# Reading a minibinder's interface with the ribonuclease P protein

The target is the ribonuclease P protein component from a Vulcanimicrobiota bacterium: MRRFAALSRQADFARLRRHGRRSSTKHLVIYRSDSLPSDSRALVGITVSKSIGKAVTRNKLRRRLTAILDETLAHGIAMRLLVIARPDAALAAFGDLRAELTSALRAA

The starting binder has 82 residues: NELIAEYGRLFRIAVANGDKEGKKQYAEAYFAALEEFLEEGGEEDEEDFEERMALYELIYDNLSPADWKELERRYARYLRAQ

Folding the sequences together gives this model.
Amino acid sequence: MRRFAALSRQADFARLRRHGRRSSTKHLVIYRSDSLPSDSRALVGITVSKSIGKAVTRNKLRRRLTAILDETLAHGIAMRLLVIARPDAALAAFGDLRAELTSALRAA
Amino acid sequence: NELIAEYGRLFRIAVANGDKEGKKQYAEAYFAALEEFLEEGGEEDEEDFEERMALYELIYDNLSPADWKELERRYARYLRAQ
């Protein structure tokens, strides 16, 4: 079972962008906020713009980010995250993306 | 929408060229076109929404705080909806 569910509503993305804590890394922009009382798991949204590349490239990047977050989020952490890939994120080494996400999550 | 995509592309070019006036001009044009599209009942698919999210962060990073605040104030309806 994945440690988070999908953040799917555009209004929830907007709430995170407006009120969440923003962290900027070399390849990512990350918004984080506390969960709401109705949340049963952490909620994660991942955005990968079509300007990054073709669908295969974007889907690979989404899968890599999803895997890192599933690996990194501790059991019982209640939060909402929005991860926005920067234009060059598809060129990043997997280990660089992992370090960036891990550091951003610890700094919060 | 072709105008929204065009202004997004022009903004990215202005960033690549260090064109400070172009950055402001094309960010404003982008939001004006987006506003018109949505007010006419235009619908964003998931791919267009993701592009808008990424472009917002690029604009945020590449405008002065004052210019960003002015855009946010003017187009709050659409910035809050993301």

The site is rich in positive charge, and the binder meets it mainly with its acidic helix 3. Binder Glu47, Glu50, Glu57 and Asp61 form salt bridges with target arginines, among them Arg22, Arg62 and Arg86. Binder Phe49 and Met53 rest against target Phe13, while helix 4 reaches target Arg18.

Nothing here is measured: the structures are computed, and every effect on binding is a judgment drawn from the predicted interface. All mutations are in the binder, and each mutant is compared with the baseline, the best design up to that point.

## 1. E50R and E51D

What happens if helix 3 has one charge reversed and the neighboring acid shortened?

Result: The mutant comes out far behind in the prediction, with no reliable placement on the target. Binder Glu50 had paired with target Arg62, touched Thr47 and hydrogen-bonded to the Val48 backbone, while binder Glu51 bonded to target Ser49. An arginine facing Arg62 would plausibly be repelled, though this pair alone cannot assign blame.

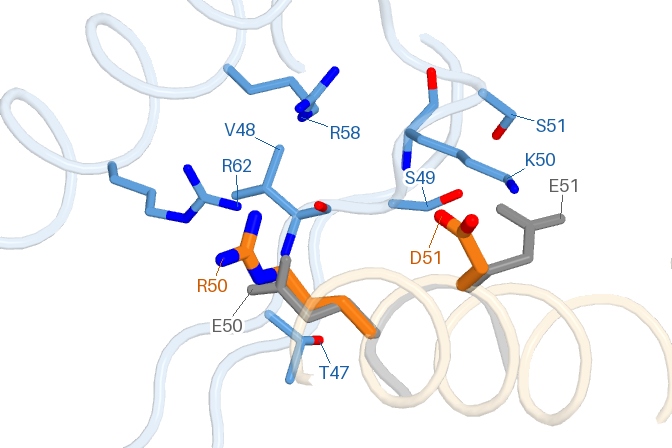
E50R and E51D are overlaid on the baseline's pose near target Val48, Ser49 and Arg62, with old side chains gray, new ones orange and target residues blue. Only one of the repeated predictions is pictured each time, with dashes for its possible hydrogen bonds; the text goes by what most predictions agree on, which may be fewer bonds.

## 2. Q82W

What does a tryptophan do at the binder's C-terminus?

Result: Binding is predicted to weaken. Binder Gln82 had no consistent partner on the target, yet the mutant's pose becomes uncertain. No lost contact accounts for this.

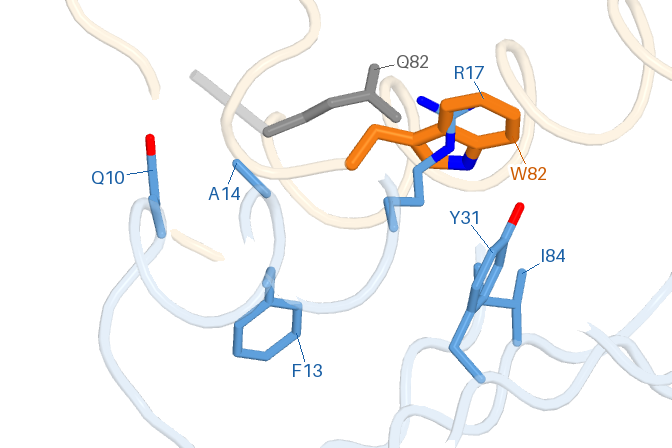
Q82W is overlaid on the baseline's pose, with target Phe13, Ala14 and Arg17.

## 3. E51D

How does the shorter acid at position 51 fare alone?

Result: It is predicted to stabilize the complex and becomes the baseline. Binder Asp51 keeps the hydrogen bond to target Ser49 and also engages Lys50 through packing, a salt bridge and a backbone hydrogen bond. Binder Arg12 now touches target Ser51. This points to E50R as the trouble in the first mutant.

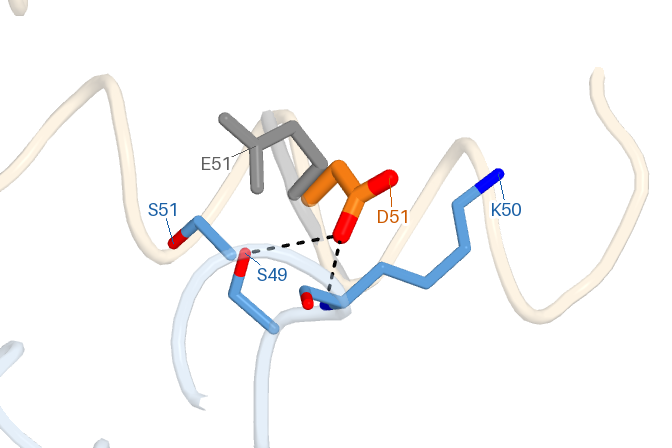
E51D is shown beside target Ser49, Lys50 and Ser51.

## 4. E72D

Does the same shortening matter in helix 4?

Result: The mutant falls behind in the prediction. Binder Glu72 made no lasting contact with the target, but with aspartate the model cannot settle on a pose. The contacts leave the reason open.

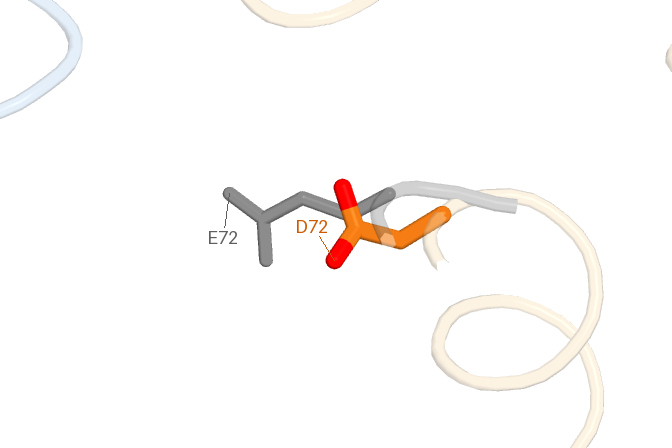
E72D is shown with no target residue near enough to draw.

## 5. E46Q, D51E, A54L and E72D

What if helix 3 loses a charge, regains Glu51 and takes a leucine, while helix 4 takes Asp72?

Result: This mutant is predicted to bind more tightly, and all four mutations carry forward. Binder Ala54 only grazed the target, whereas Leu54 packs against Ser49 and Pro87, plausibly filling spare room. Binder Glu51 gives up target Lys50 but hydrogen-bonds to Ser49 and Ser51. Binder Asp72 forms a salt bridge with target Arg18, and Gln46 brushes target Gln10. Binder Arg12 and Glu47 lose their packing on target Ser51 and Lys50, respectively.

No single mutation can take the credit. Notice that D51E undoes an earlier gain and E72D fared worse alone: either context matters or the others outweigh them.

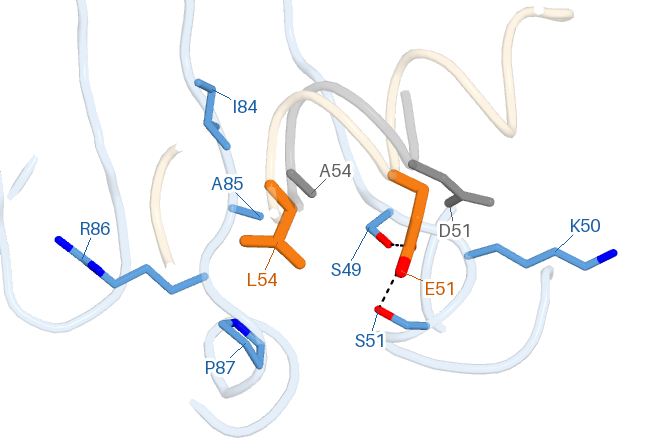
A54L and D51E are shown with target Ser49, Lys50, Ser51 and Pro87.

## 6. E50D

Can position 50 keep its charge on a shorter side chain?

Result: The change is predicted to destabilize the complex. Binder Asp50 still touches target Thr47, but the salt bridge with Arg62 disappears. Glutamate's extra methylene probably gives a reach that suits this spot.

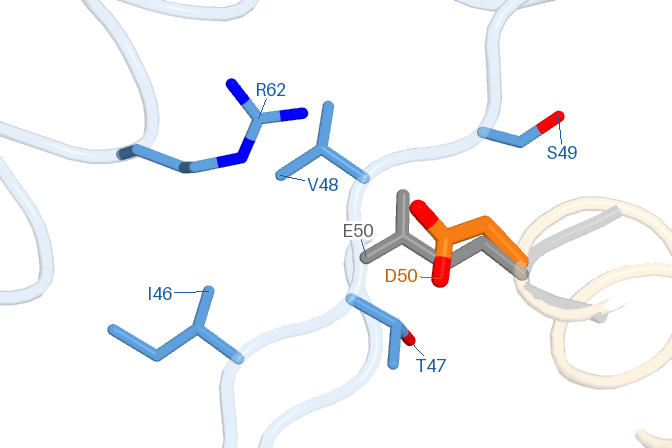
E50D is shown near target Thr47, Val48 and Arg62.

## 7. R12Y

What about an aromatic ring in place of an arginine in helix 1?

Result: The prediction is essentially unchanged, and the baseline stays. Binder Arg12 only skimmed target Ser49 and Ser51, and Tyr12 finds no regular partner, so little seems to be at stake in this baseline.

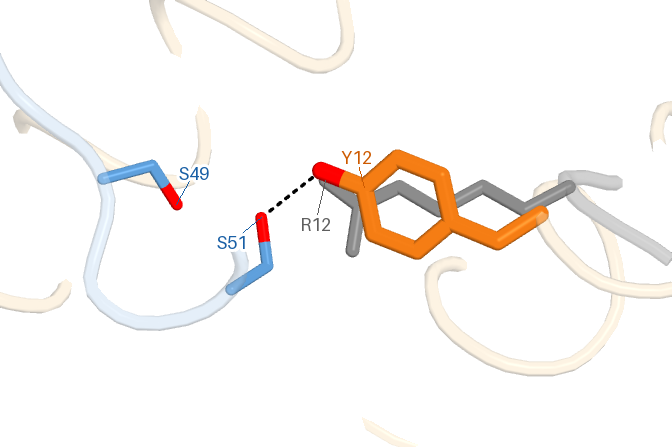
R12Y is shown near target Ser49 and Ser51.

## 8. E51Q and L58W

How does helix 3 respond to an amide at 51 and a larger hydrophobe at 58?

Result: Predicted binding is much weaker, and no dependable pose emerges. Binder Glu51 had bonded to target Ser49 and Ser51, and binder Leu58 lay against target Pro87. Glutamine may be a poorer acceptor for the serines, or tryptophan may crowd the proline; the pair cannot tell us which.

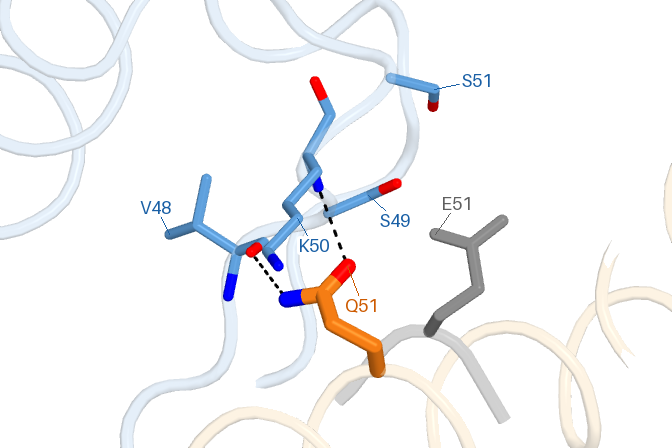
E51Q is shown with target Ser49, Lys50 and Ser51.

## 9. Y60R

What happens when a tyrosine in helix 3 becomes positively charged?

Result: The mutant comes out ahead in the prediction and is the new baseline. Binder Arg60 packs against target Arg22, as the tyrosine did, now bringing like charges together. Arginines can stack their flat guanidinium groups, and nearby binder Glu57 and Asp61 might offset the repulsion, but the contacts themselves do not explain the gain.

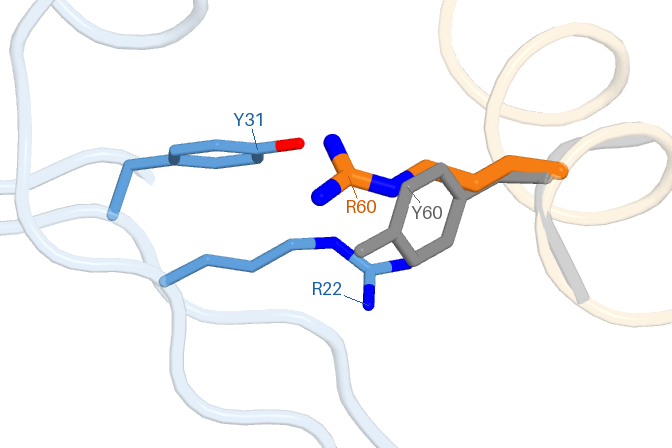
Y60R is shown with target Arg22 and Tyr31.

## 10. E50D and A76E

How does Asp50 fare alongside a new acid in helix 4?

Result: Together they are predicted to weaken binding. Binder Glu76 reaches target Arg18, where alanine had no steady contact. Binder Asp50 keeps Thr47 and, this time, the Arg62 salt bridge on the target, but loses Val48. Both Asp50 mutants give up a contact, which suggests a poorer fit than the salt bridge alone would reveal, though A76E may also contribute.

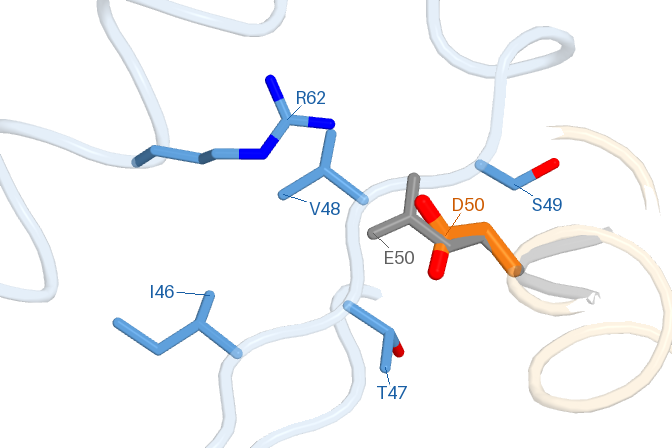
E50D is shown among target Thr47, Val48, Ser49 and Arg62.

## 11. E47D and M53L

What do a shorter acid and a branched hydrophobe do in helix 3?

Result: The pair is predicted to stabilize the complex, and both join the baseline. Binder Asp47 adds a salt bridge to the existing packing on target Lys50. Binder Leu53 keeps methionine's contact with target Arg17 but leaves Phe13 and Ile84. Binder Glu50 trades packing on target Val48 for a hydrogen bond to its backbone. The new polar contacts may explain the gain, but the two mutations are not tested apart.

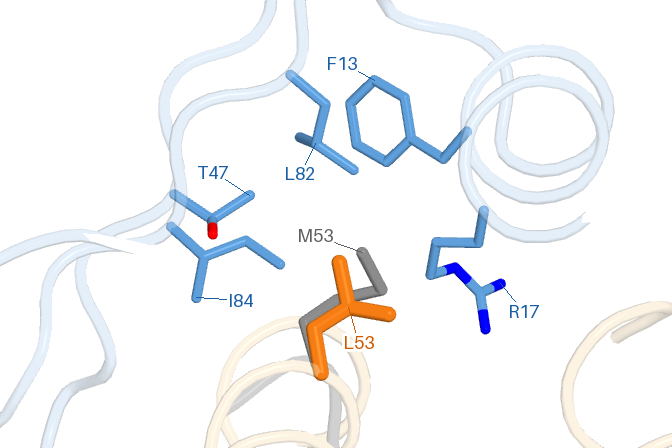
M53L is shown with target Phe13, Arg17 and Ile84.

## 12. A81I

What does extra bulk do near the end of helix 4?

Result: The mutant lands far behind in the prediction. Binder Ala81 lightly touched target Ala14 and Arg18, Ile81 grazes only Ala14, and binder Tyr56 gains packing on target Arg17. Such small shifts hardly explain so large a drop; isoleucine's branching may suit the helix end poorly.

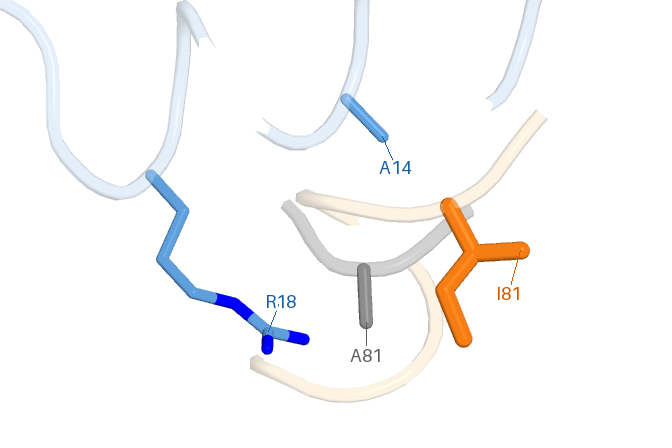
A81I is shown beside target Ala14 and Arg18.

## 13. L79P

How does helix 4 take a proline?

Result: Weaker binding is predicted. Binder Leu79 just reached target Arg17, while Pro79 packs on Ala14. Around target Arg17, binder Tyr56 moves in as Leu53 and Arg52 withdraw, and binder Asp72 pairs with target Arg18. Proline cannot donate a backbone hydrogen bond, so a distorted helix may lie behind this reshuffling.

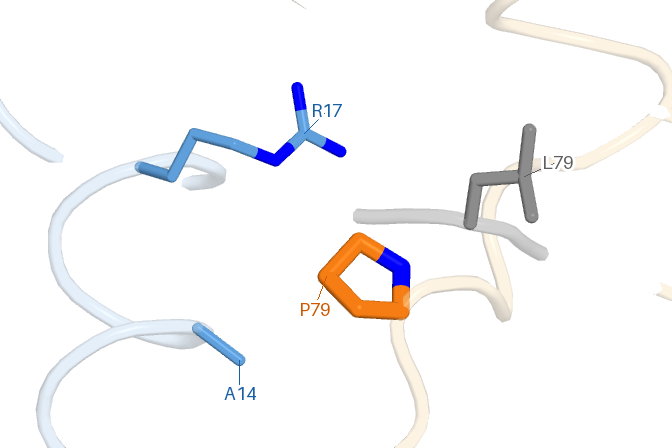
L79P is shown near target Ala14 and Arg17.

## 14. E57N

What if Glu57 in helix 3 becomes a shorter, neutral amide?

Result: This is predicted to destabilize the complex severely, leaving no trustworthy pose. Binder Glu57 had a salt bridge with target Arg22, a hydrogen bond to Tyr31, and packing against Val29, Tyr31 and Ile84. Asparagine probably lacks both the charge and the length for that combination.

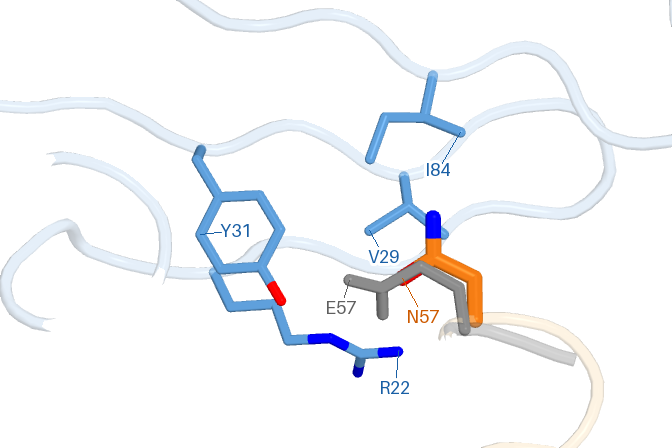
E57N is overlaid on the baseline's pose with target Arg22, Val29, Tyr31 and Ile84.

## 15. R60F

How does phenylalanine compare with arginine at position 60?

Result: The mutant is predicted to bind far more weakly. Binder Phe60 still packs on target Arg22, without the like-charge pairing, and binder Tyr56 and Glu57 gain contacts with target Arg17. These changes do not explain the loss, but arginine has now outperformed both aromatic residues here.

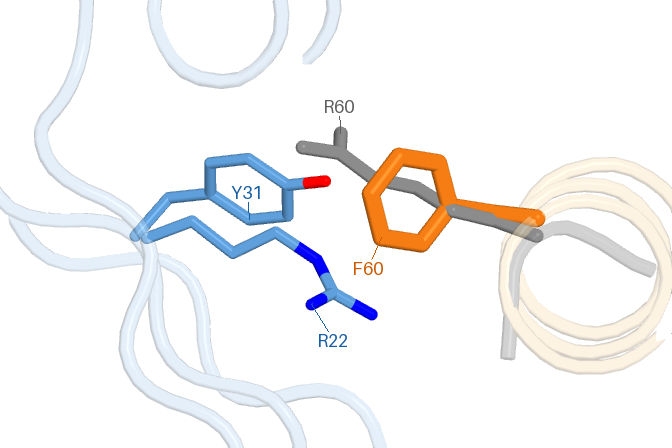
R60F is shown with target Arg22 and Tyr31.

## 16. E50M and E57V

Can hydrophobic side chains stand in for two glutamates of helix 3?

Result: The prediction puts this mutant far behind, with no convincing docked position. Neither replacement can form the salt bridges that binder Glu50 and Glu57 made with target Arg62 and Arg22, or their side-chain hydrogen bonds. That loss is the likely cause, consistent with the earlier mutants at both positions.

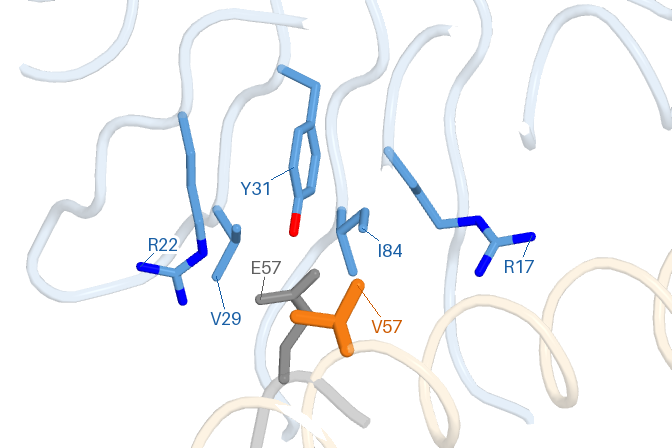
E57V is shown with target Arg22, Val29, Tyr31 and Ile84.

## 17. L53Y

What happens with a tyrosine at position 53 of helix 3?

Result: A large loss of binding is predicted, and the pose is no longer well defined. Binder Leu53 had rested against target Arg17. A rigid ring with a hydroxyl may not fit a space that accepts leucine and flexible methionine.

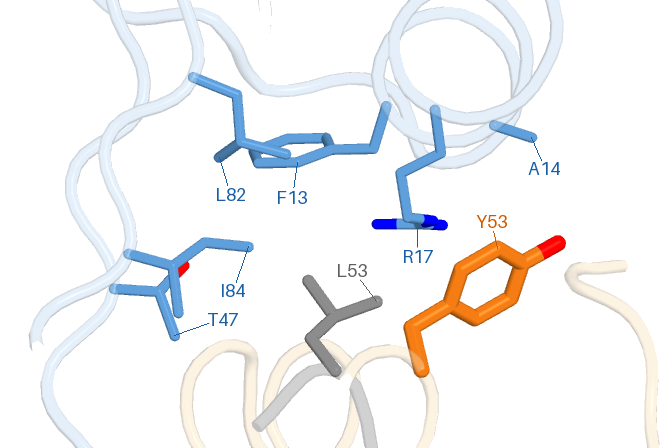
L53Y is shown among target Phe13, Arg17, Thr47 and Ile84.

## 18. L53A and R60I

What if position 53 shrinks while position 60 turns aliphatic?

Result: The mutant comes out far behind in the prediction. Binder Ala53 replaces packing on target Arg17 with a backbone hydrogen bond, and binder Ile60 still touches target Arg22. Binder Glu50 gains packing on target Val48, and Glu57 pairs with target Arg17 as binder Arg52 leaves it. Lost bulk at 53 could matter, as could losing Arg60, which was costly in R60F.

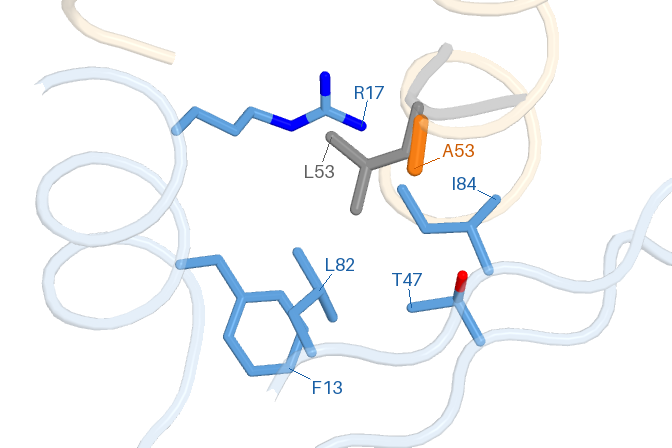
L53A is shown with target Phe13, Arg17 and Ile84.

## What this target wants from a binder

The best design overall is mutant 11, which carries E46Q, E47D, M53L, A54L, Y60R and E72D. It comes out far ahead of the start in the prediction, with a confidently modelled interface.

Its sequence is: NELIAEYGRLFRIAVANGDKEGKKQYAEAYFAALEEFLEEGGEEDQDDFEERLLLYELIRDNLSPADWKELDRRYARYLRAQ

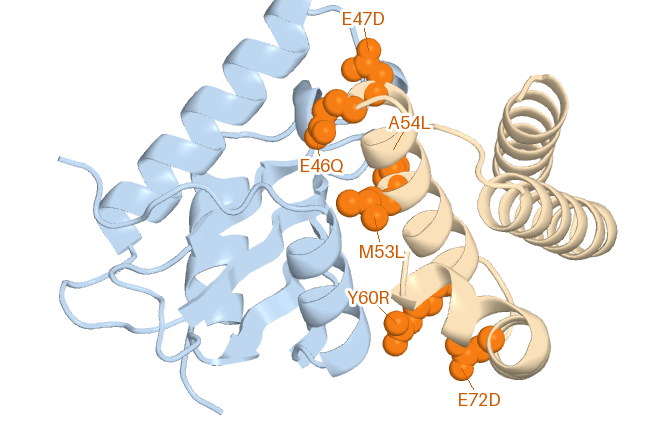
The whole final complex is shown with the target pale blue, the binder pale orange and side chains that differ from the start as orange spheres.

The predictions favor an acidic helix 3 with side chains of the right reach. Binder Glu50 spans target Thr47, the Val48 backbone and Arg62, while binder Glu57 pairs with target Arg22 and bonds to Tyr31; every mutant altering either falls behind. Binder position 51 takes aspartate or glutamate beside target Ser49. Binder Asp47 pairs with target Lys50, and binder Asp61, never varied, with target Arg22 and Arg86.

Between the charges, the favored design has medium-sized hydrophobes: binder Leu53 against target Arg17, and binder Leu54 and Leu58 against target Pro87. Binder Phe49, also never varied, covers target Gln10 and Phe13. At binder position 60, the predictions prefer arginine to tyrosine or phenylalanine, despite the like charge of target Arg22.

In the binder, they argue against shortening, neutralizing or reversing the key glutamates, against tyrosine at 53, and against proline at 79 or added bulk at 81 and 82, even though that end of the chain makes little contact with the target.